# Minibinder design against a Dokdonella nuclear transport factor 2 family protein

Target, a nuclear transport factor 2 family protein from Dokdonella: MAFVLLSTLAACARVPDAKAIRSTIQAMAAAAEARRTGEVLDHVAADFTGNGGEFDRSALERLLRARVLAAQSLGVSIGDVEVELDGSRAIARFDVTLTDGSGRWLPDRRAVLRMTTGWRREGRGWLCYNANWAQR

Starting minibinder: SRARELVIDLAGLLFYLLVIGPNGDPEERRRYAEQYDRRLAELEEVVREEPVDPEIRDLAEFFAENGRKRNQ

Modelled complex:
């Protein structure tokens, strides 16, 4: 009886979908800031597209790898994340503040991007399959 | 090496052109695009003349692909 109850409680302790997506976004921001390319890409779908198709997963990977090569430091801060769930799909909207003390990648050393991101459930997690943004 | 320095410059220029520039100042975007084209041409010359690390060659091909897309 006790082991059945513990097993049931463990299964019921799953993180709610909106909180899971918010946590994933924060983990990706931290990984990006740490230049941990694989940890960012683990949450990006193979068919990911950004900004109307001009930006894909391959481009993201290569830019992240080039940051590692350059030893480039980029600060990444995530504002409040608004999540709209629809079954196994979701839309998350949030501001990203980027800071670059070098000025090499950001001419004004700072940028704020309003992100609209599409997510789908894959197994026990969520993958970003689409992102569009505009500088604020 | 010169190839490595060019790759680093191109990565920063491409990041601007893909992420920031579409909604940025048109004159600034033009300047970044011109710098990208110049750096790419130089990188292509360097890679033709000397052996380079496979990672540098892969990035050079990536930058060339993006140059062609932007100029079409």
């Amino acid at each position: 009886m006790a082991f059945v109850l513990l097993s049931t409680l463990a299964a019921c302790a799953r993180v709610p979908d909106a909180k899971a997506i918010r946590s994933t976004i924060q983990a990706m921001a931290a990984a990006a800031e740490a230049r941990r390319t694989g940890e960012v890409l683990d949450h990006v779908a193979a068919d990911f597209t950004g900004n109307g198709g001009e930006f894909d997963r391959s481009a993201l990977e290569r830019l992240l790898r080039a940051r590692v090569l350059a030893a480039q430091s980029l600060g990444v801060s995530i504002g409040d994340v608004e999540v709209e769930l629809d079954g196994s799909r979701a839309i998350a909207r949030f501001d990203v503040t980027l800071t670059d003390g070098s000025g090499r990648w950001l001419p004004d050393r700072r940028a704020v991007l309003r992100m609209t991101t599409g997510w789908r459930r894959e197994g026990r997690g969520w993958l970003c399959y689409n992102a569009n943004w505009a500088q604020r | 090496s010169r190839a490595r320095e060019l790759v680093i410059d191109l990565a920063g220029l491409l990041f601007y052109l893909l992420v920031i520039g579409p909604n940025g100042d048109p004159e600034e975007r033009r300047r970044y695009a011109e710098q990208y084209d110049r750096r790419l041409a130089e990188l292509e010359e360097v890679v033709r003349e000397e052996p380079v690390d496979p990672e540098i060659r892969d990035l050079a091909e990536f930058f060339a692909e993006n140059g062609r897309k932007r100029n079409q």

Every structure and outcome here comes from computer prediction, not from an assay.

## Isoleucine 8 to valine, arginine 29 to alanine

In the binder, Ile8 on helix 1 touches target Ala70, while Arg29 on helix 2 has no stable target contact. The pair of changes is predicted to be tolerated, and the starting design remains the parent. Val8 keeps Ala70 and adds target Arg104, so the missing methyl group seems dispensable.

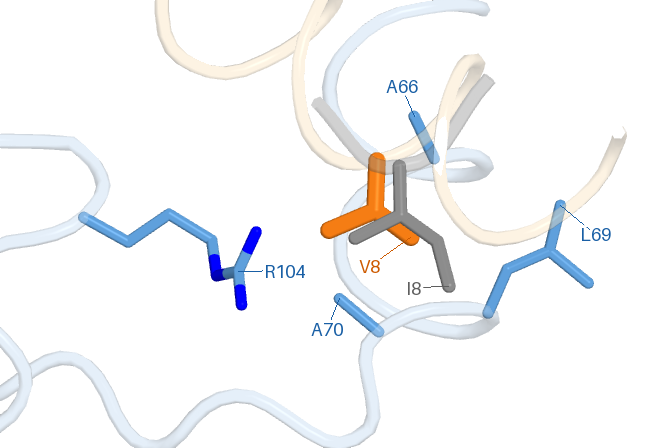
Isoleucine 8 (gray) to valine (orange), with target Leu69, Ala70 and Arg104 in blue. In every panel, a dashed line is a polar contact in that particular model; some don't hold up in repeat predictions, and the text doesn't count them.

## Leucine 18 to tyrosine

Leu18, on binder helix 1, rests against target Phe55. Tyrosine is predicted to be neutral and is not kept. It meets the same ring, apparently serving no better than leucine.

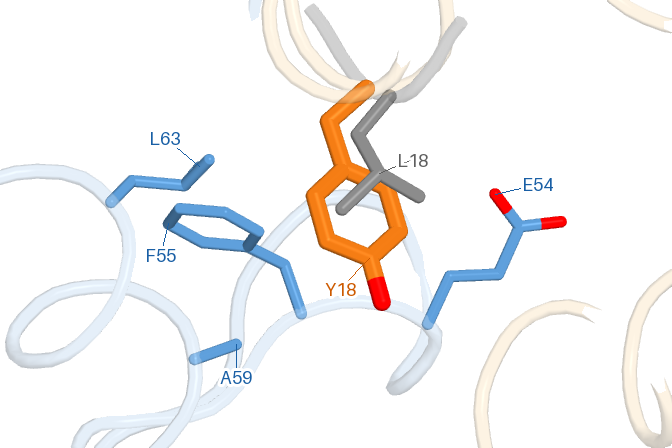
Leucine 18 to tyrosine, near target Phe55 and Leu63.

## Alanine 11 to valine

Binder Ala11, on helix 1, sits against target Trp105. Valine is predicted to be tolerated, leaving the parent unchanged. It contacts target Ala66 and Ala70 instead, and gains and losses among its neighbours may cancel out.

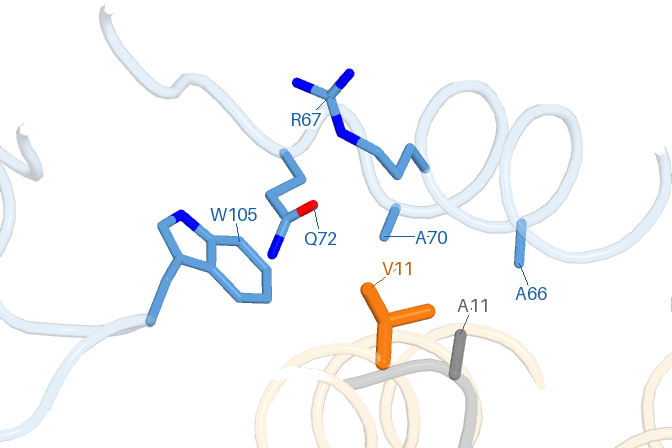
Alanine 11 to valine, with target Ala66, Ala70 and Trp105.

## Isoleucine 8 to arginine

This mutant puts a charge where binder Ile8 meets target Ala70. The predicted effect is neutral, so isoleucine stays. Arg8 lies near the like-charged target Arg104, but its retained contact with Ala70 may compensate.

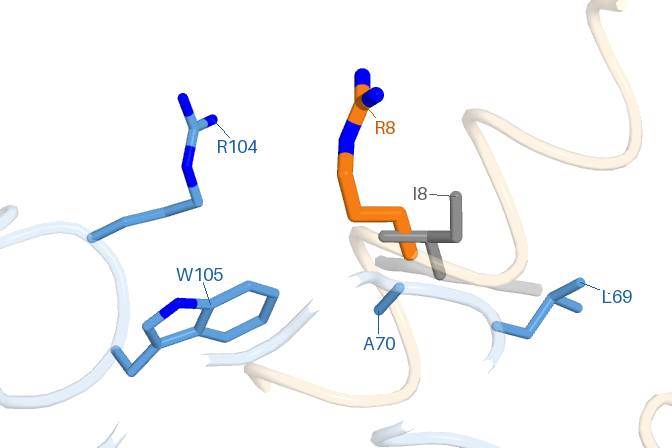
Isoleucine 8 to arginine, beside target Ala70 and Arg104.

## Phenylalanine 62 to glutamine

Phe62, on binder helix 3, lies across target Ala59 and Arg62. Glutamine is predicted to be damaging and is dropped. It reaches only Arg62, suggesting that a flexible polar side chain covers this patch less well than a ring.

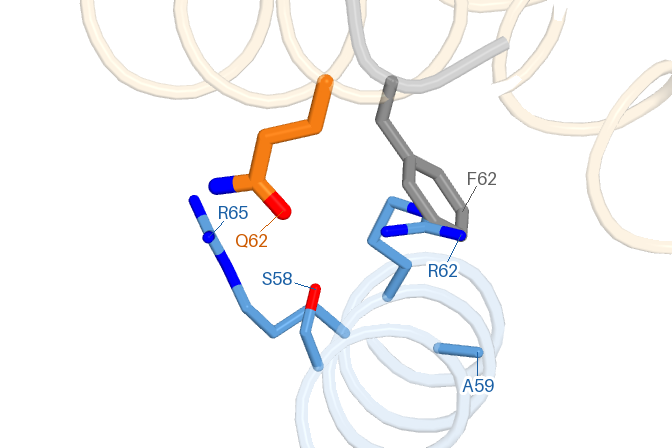
Phenylalanine 62 to glutamine, with target Ala59 and Arg62.

## Phenylalanine 62 to tryptophan

Here the binder's ring over target Ala59 and Arg62 is enlarged. Predicted to be advantageous, this mutant becomes the parent. Trp62 keeps both contacts and also touches target Ser58, forming a hydrogen bond to it. The indole's broader face and NH group probably account for the gain.

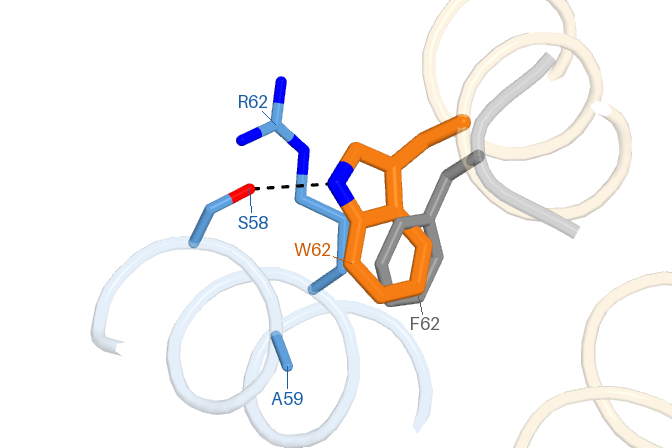
Phenylalanine 62 to tryptophan, with target Ser58, Ala59 and Arg62.

## Glutamate 28 to alanine, tryptophan 62 to phenylalanine

Glu28, on binder helix 2, grazes target Pro107, while Trp62 engages target Ser58, Ala59 and Arg62. Together the changes are predicted to be damaging, and neither is kept. Ala28 has no lasting contact and Phe62 loses Ser58. The latter is the likelier cause, given the preceding mutant.

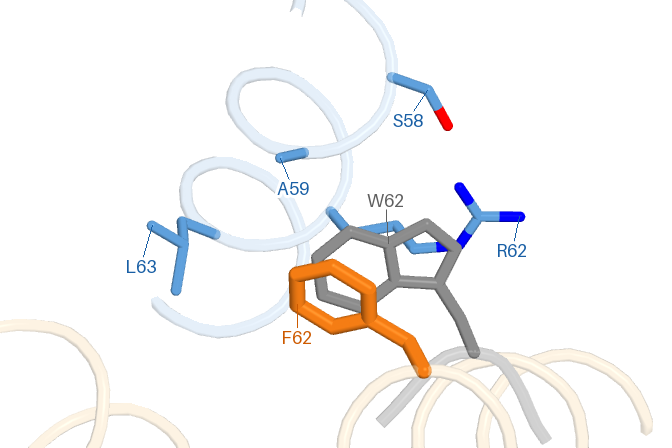
Tryptophan 62 to phenylalanine, near target Ser58, Ala59 and Arg62.

## Alanine 11 to glutamate

An acid replaces the binder's methyl group beside target Trp105. The change is predicted to be severely damaging, so the parent stands. Glu11 touches target Ala66 and forms a salt bridge with target Arg67, which presumably cannot repay the cost of partly burying a charge.

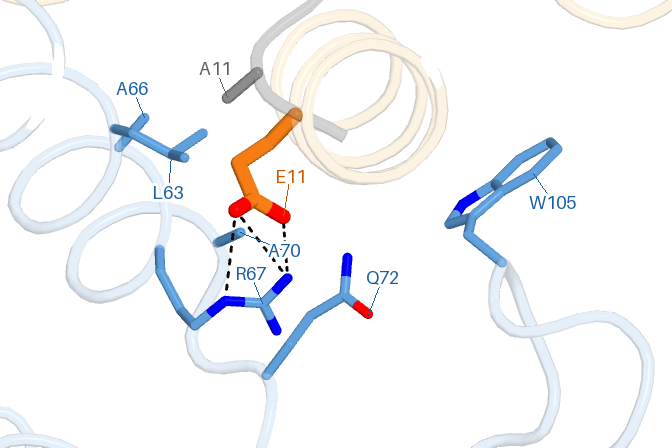
Alanine 11 to glutamate, with target Ala66, Arg67 and Trp105.

## Alanine 11 to glycine, arginine 31 to alanine

Binder Ala11 contacts target Trp105, whereas Arg31 on helix 2 has no regular target partner. This combination is predicted to be advantageous, and both changes enter the parent. Gly11 lightly brushes target Leu63, Ala66 and Trp105, and Ala31 stays out of contact. Glycine may let the helix settle better, but neither change is tested alone.

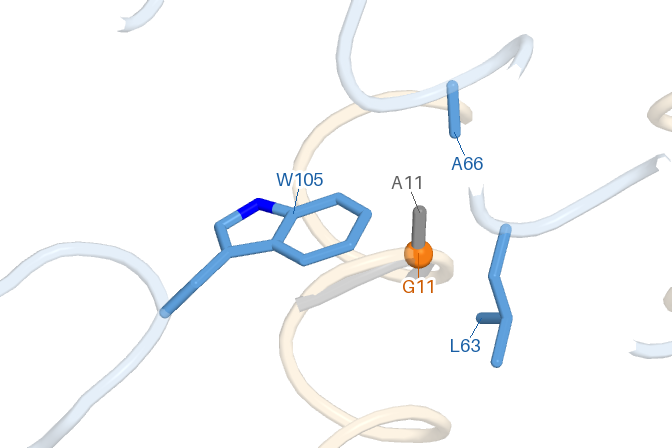
Alanine 11 to glycine, with target Leu63, Ala66 and Trp105.

## Isoleucine 8 to valine

In the current parent, Ile8 touches target Leu69, Ala70 and Arg104. Valine is predicted to be advantageous and is carried forward. It retains those contacts and adds a backbone hydrogen bond to target Trp105. Since it is neutral in the earlier pairing, its benefit probably depends on the surrounding sequence.

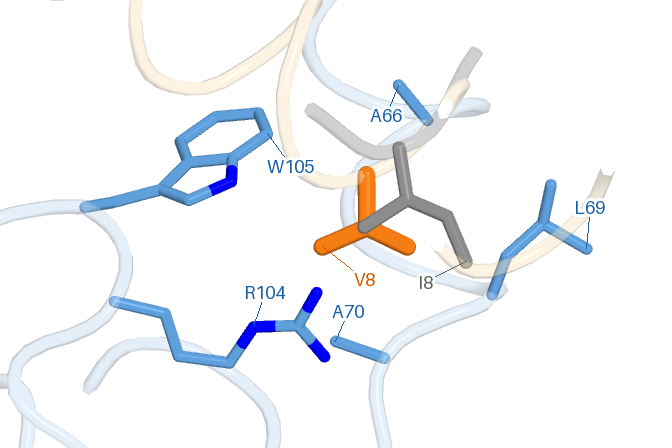
Isoleucine 8 to valine, with target Leu69, Ala70, Arg104 and Trp105.

## Isoleucine 20 to glycine

Ile20, late in binder helix 1, leans on target Leu106. Removing its side chain is predicted to be damaging, so isoleucine remains. Gly20 only skims target Gln135, and binder Val19 loses target Phe55 and Trp133. Isoleucine likely helps seat this end of the helix.

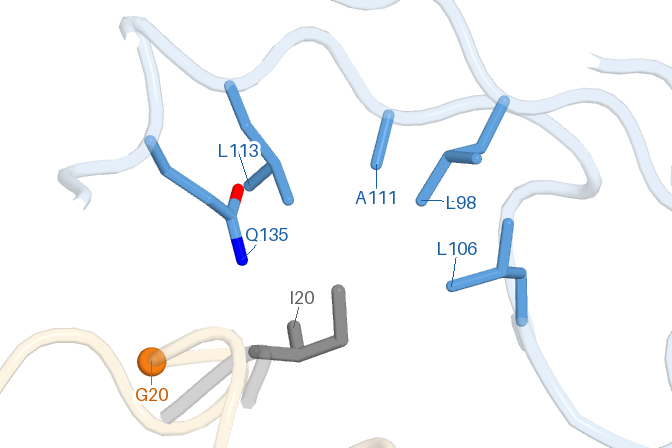
Isoleucine 20 to glycine, near target Leu106 and Gln135.

## Valine 8 to tryptophan

Binder Val8 sits among target Leu69, Ala70 and Arg104, with a backbone hydrogen bond to Trp105. The mutant is predicted to be damaging and is set aside. Trp8 keeps that bond and lies against Trp105 but leaves Leu69. Binder Glu5 also loses its salt bridge and backbone hydrogen bond to Arg104, perhaps because the bulky ring crowds that arginine.

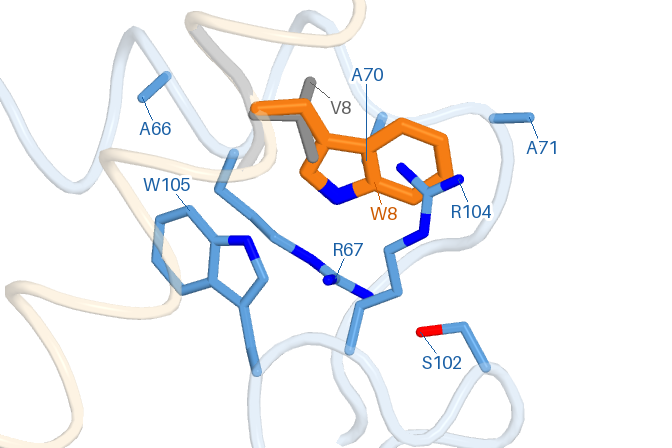
Valine 8 to tryptophan, with target Ala70, Arg104 and Trp105.

## Glycine 11 to serine

Binder Gly11 makes faint contact with target Leu63, Ala66 and Trp105. Serine is predicted to be strongly damaging, and glycine stays. Its own contacts look the same, but binder Glu5 loses target Arg104 and binder Val7 loses Ala66. Size alone is an unlikely explanation, as an earlier parent tolerates valine. As with glutamate, burying a polar group may be the problem.

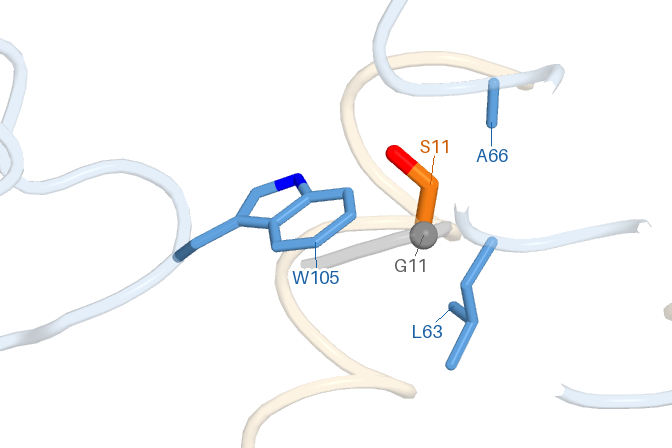
Glycine 11 to serine, with target Leu63, Ala66 and Trp105.

## Arginine 70 to glutamine

Arg70, on binder helix 3, forms a salt bridge with target Asp56. Glutamine is predicted to be tolerated but is not adopted. It makes no persistent target contact, which suggests the bridge contributes little.

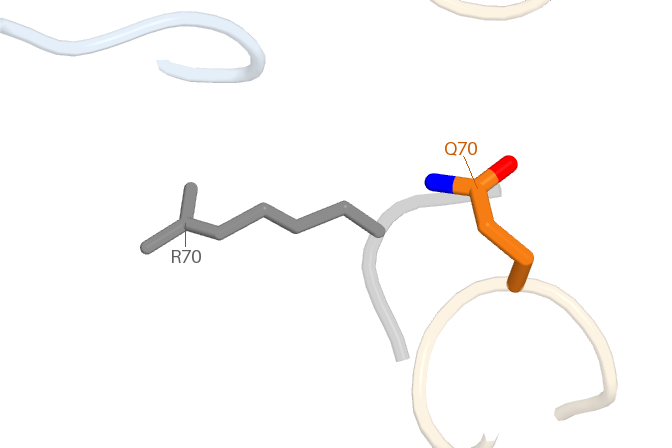
Arginine 70 to glutamine, with the old binder overlaid on the new pose and no target residue near enough to draw.

## Glutamine 35 to glutamate, tryptophan 62 to phenylalanine

Gln35, on binder helix 2, has no stable target contact, while Trp62 hydrogen-bonds to target Ser58 and covers Ala59 and Arg62. The double change is predicted to be damaging and is discarded. Glu35 finds no partner, and Phe62 lacks the hydrogen bond. This fits the earlier preference for tryptophan, though the added charge could also matter.

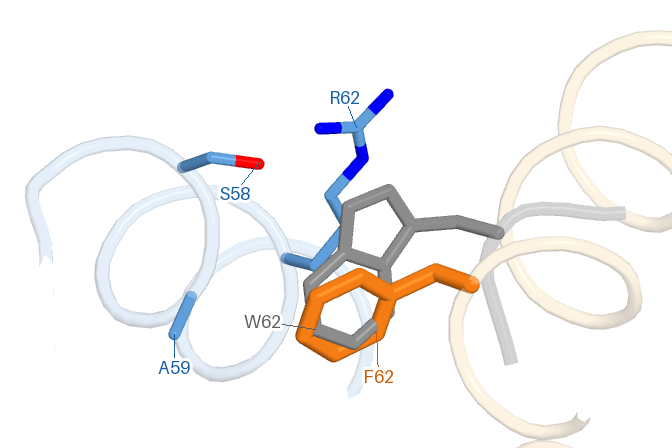
Tryptophan 62 to phenylalanine, with target Ser58, Ala59 and Arg62.

## Phenylalanine 15 to asparagine, leucine 59 to alanine

Phe15, on binder helix 1, nestles among target Leu63, Leu98, Trp105 and Leu106. Leu59, on helix 3, meets target Arg62 and Arg65. Replacing both is predicted to be highly damaging, and the parent is retained. Asn15 keeps only Trp105 from that cluster and hydrogen-bonds to target Gln72, Ala59 grazes target Leu69, and the binder shifts position. Lost hydrophobic contact is the likely cause, with each change's share unknown.

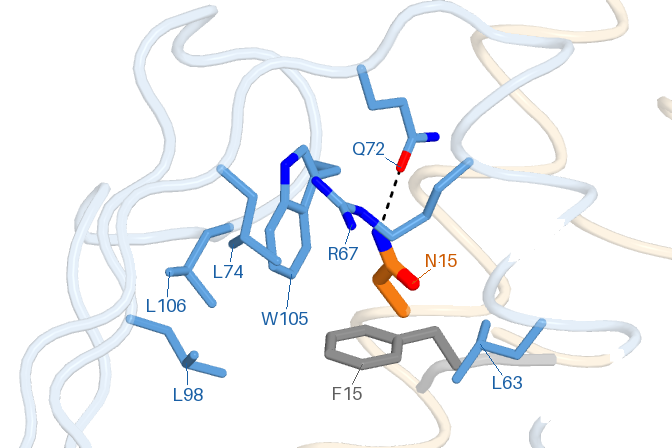
Phenylalanine 15 to asparagine, with target Leu63, Gln72, Leu98, Trp105 and Leu106.

## Phenylalanine 15 to arginine

This mutant changes only binder Phe15, in its pocket of target leucines and Trp105. Arginine is predicted to be very damaging and is rejected. It touches target Leu63, Arg67 and Trp105 and hydrogen-bonds to the Leu63 backbone, but gives up Leu98 and Leu106. The pocket appears to need a nonpolar occupant.

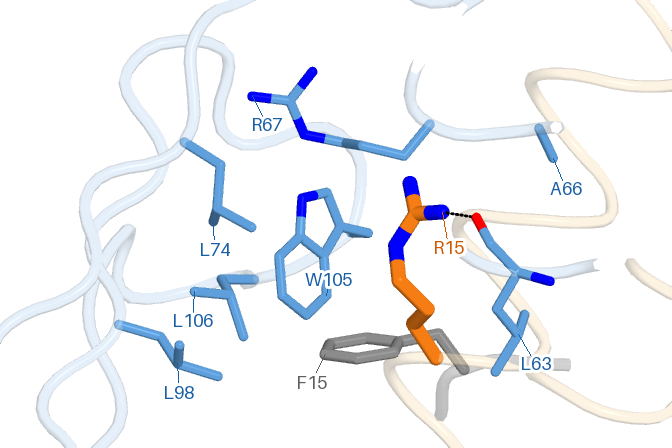
Phenylalanine 15 to arginine, with target Leu63, Arg67, Leu98, Trp105 and Leu106.

## Arginine 4 to valine

Arg4, early in binder helix 1, rests on target Leu69 and hydrogen-bonds to its backbone. Valine is predicted to be tolerated, without displacing the parent. It scarcely reaches Leu69, so this contact seems to matter little.

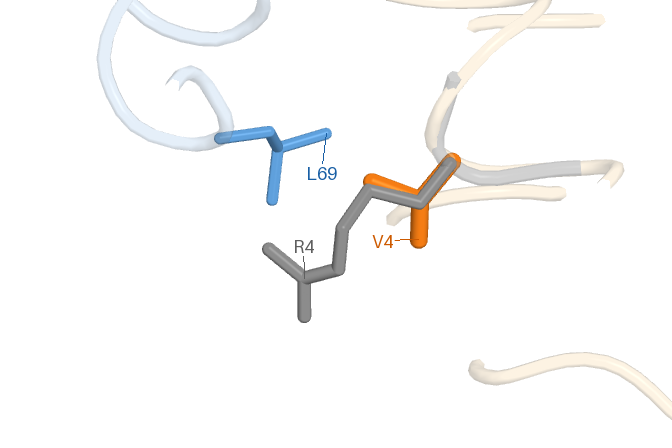
Arginine 4 to valine, beside target Leu69.

## The final design

The best design combines isoleucine 8 to valine, alanine 11 to glycine, arginine 31 to alanine and phenylalanine 62 to tryptophan. Together they are predicted to be highly advantageous over the start, and the interface is modelled with confidence.

Final sequence: SRARELVVDLGGLLFYLLVIGPNGDPEERRAYAEQYDRRLAELEEVVREEPVDPEIRDLAEWFAENGRKRNQ

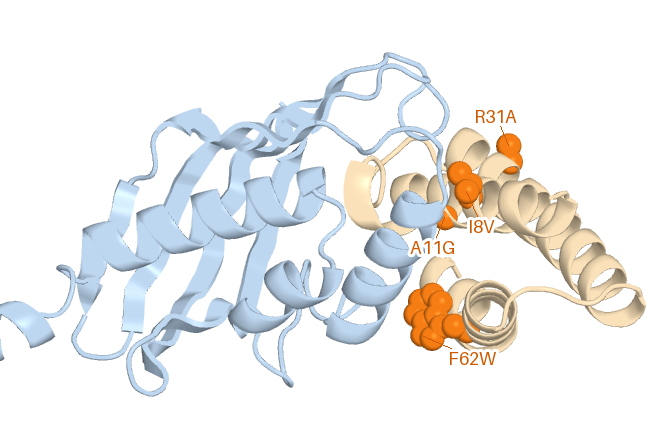
The final complex, with the target pale blue, the binder pale orange and side chains that differ from the start as orange spheres.

## What this target wants from a binder

The predictions favor a largely nonpolar face on binder helix 1. Phe15 fills the pocket formed by target Leu63, Leu98, Trp105 and Leu106, and Ile20 supplies hydrophobic bulk against Leu106. Compact residues do best earlier in the helix: valine at position 8 and glycine at 11, although glycine's gain is seen only alongside Ala31. On binder helix 3, position 62 favors tryptophan, which can both cover target Ala59 and Arg62 and hydrogen-bond to target Ser58.

Binder positions 4, 18 and 70 accept the replacements tried. The predictions disfavor polar or charged side chains at 11 and 15, even those that add a salt bridge or hydrogen bond, as well as tryptophan at 8, glycine at 20 and smaller side chains at 62.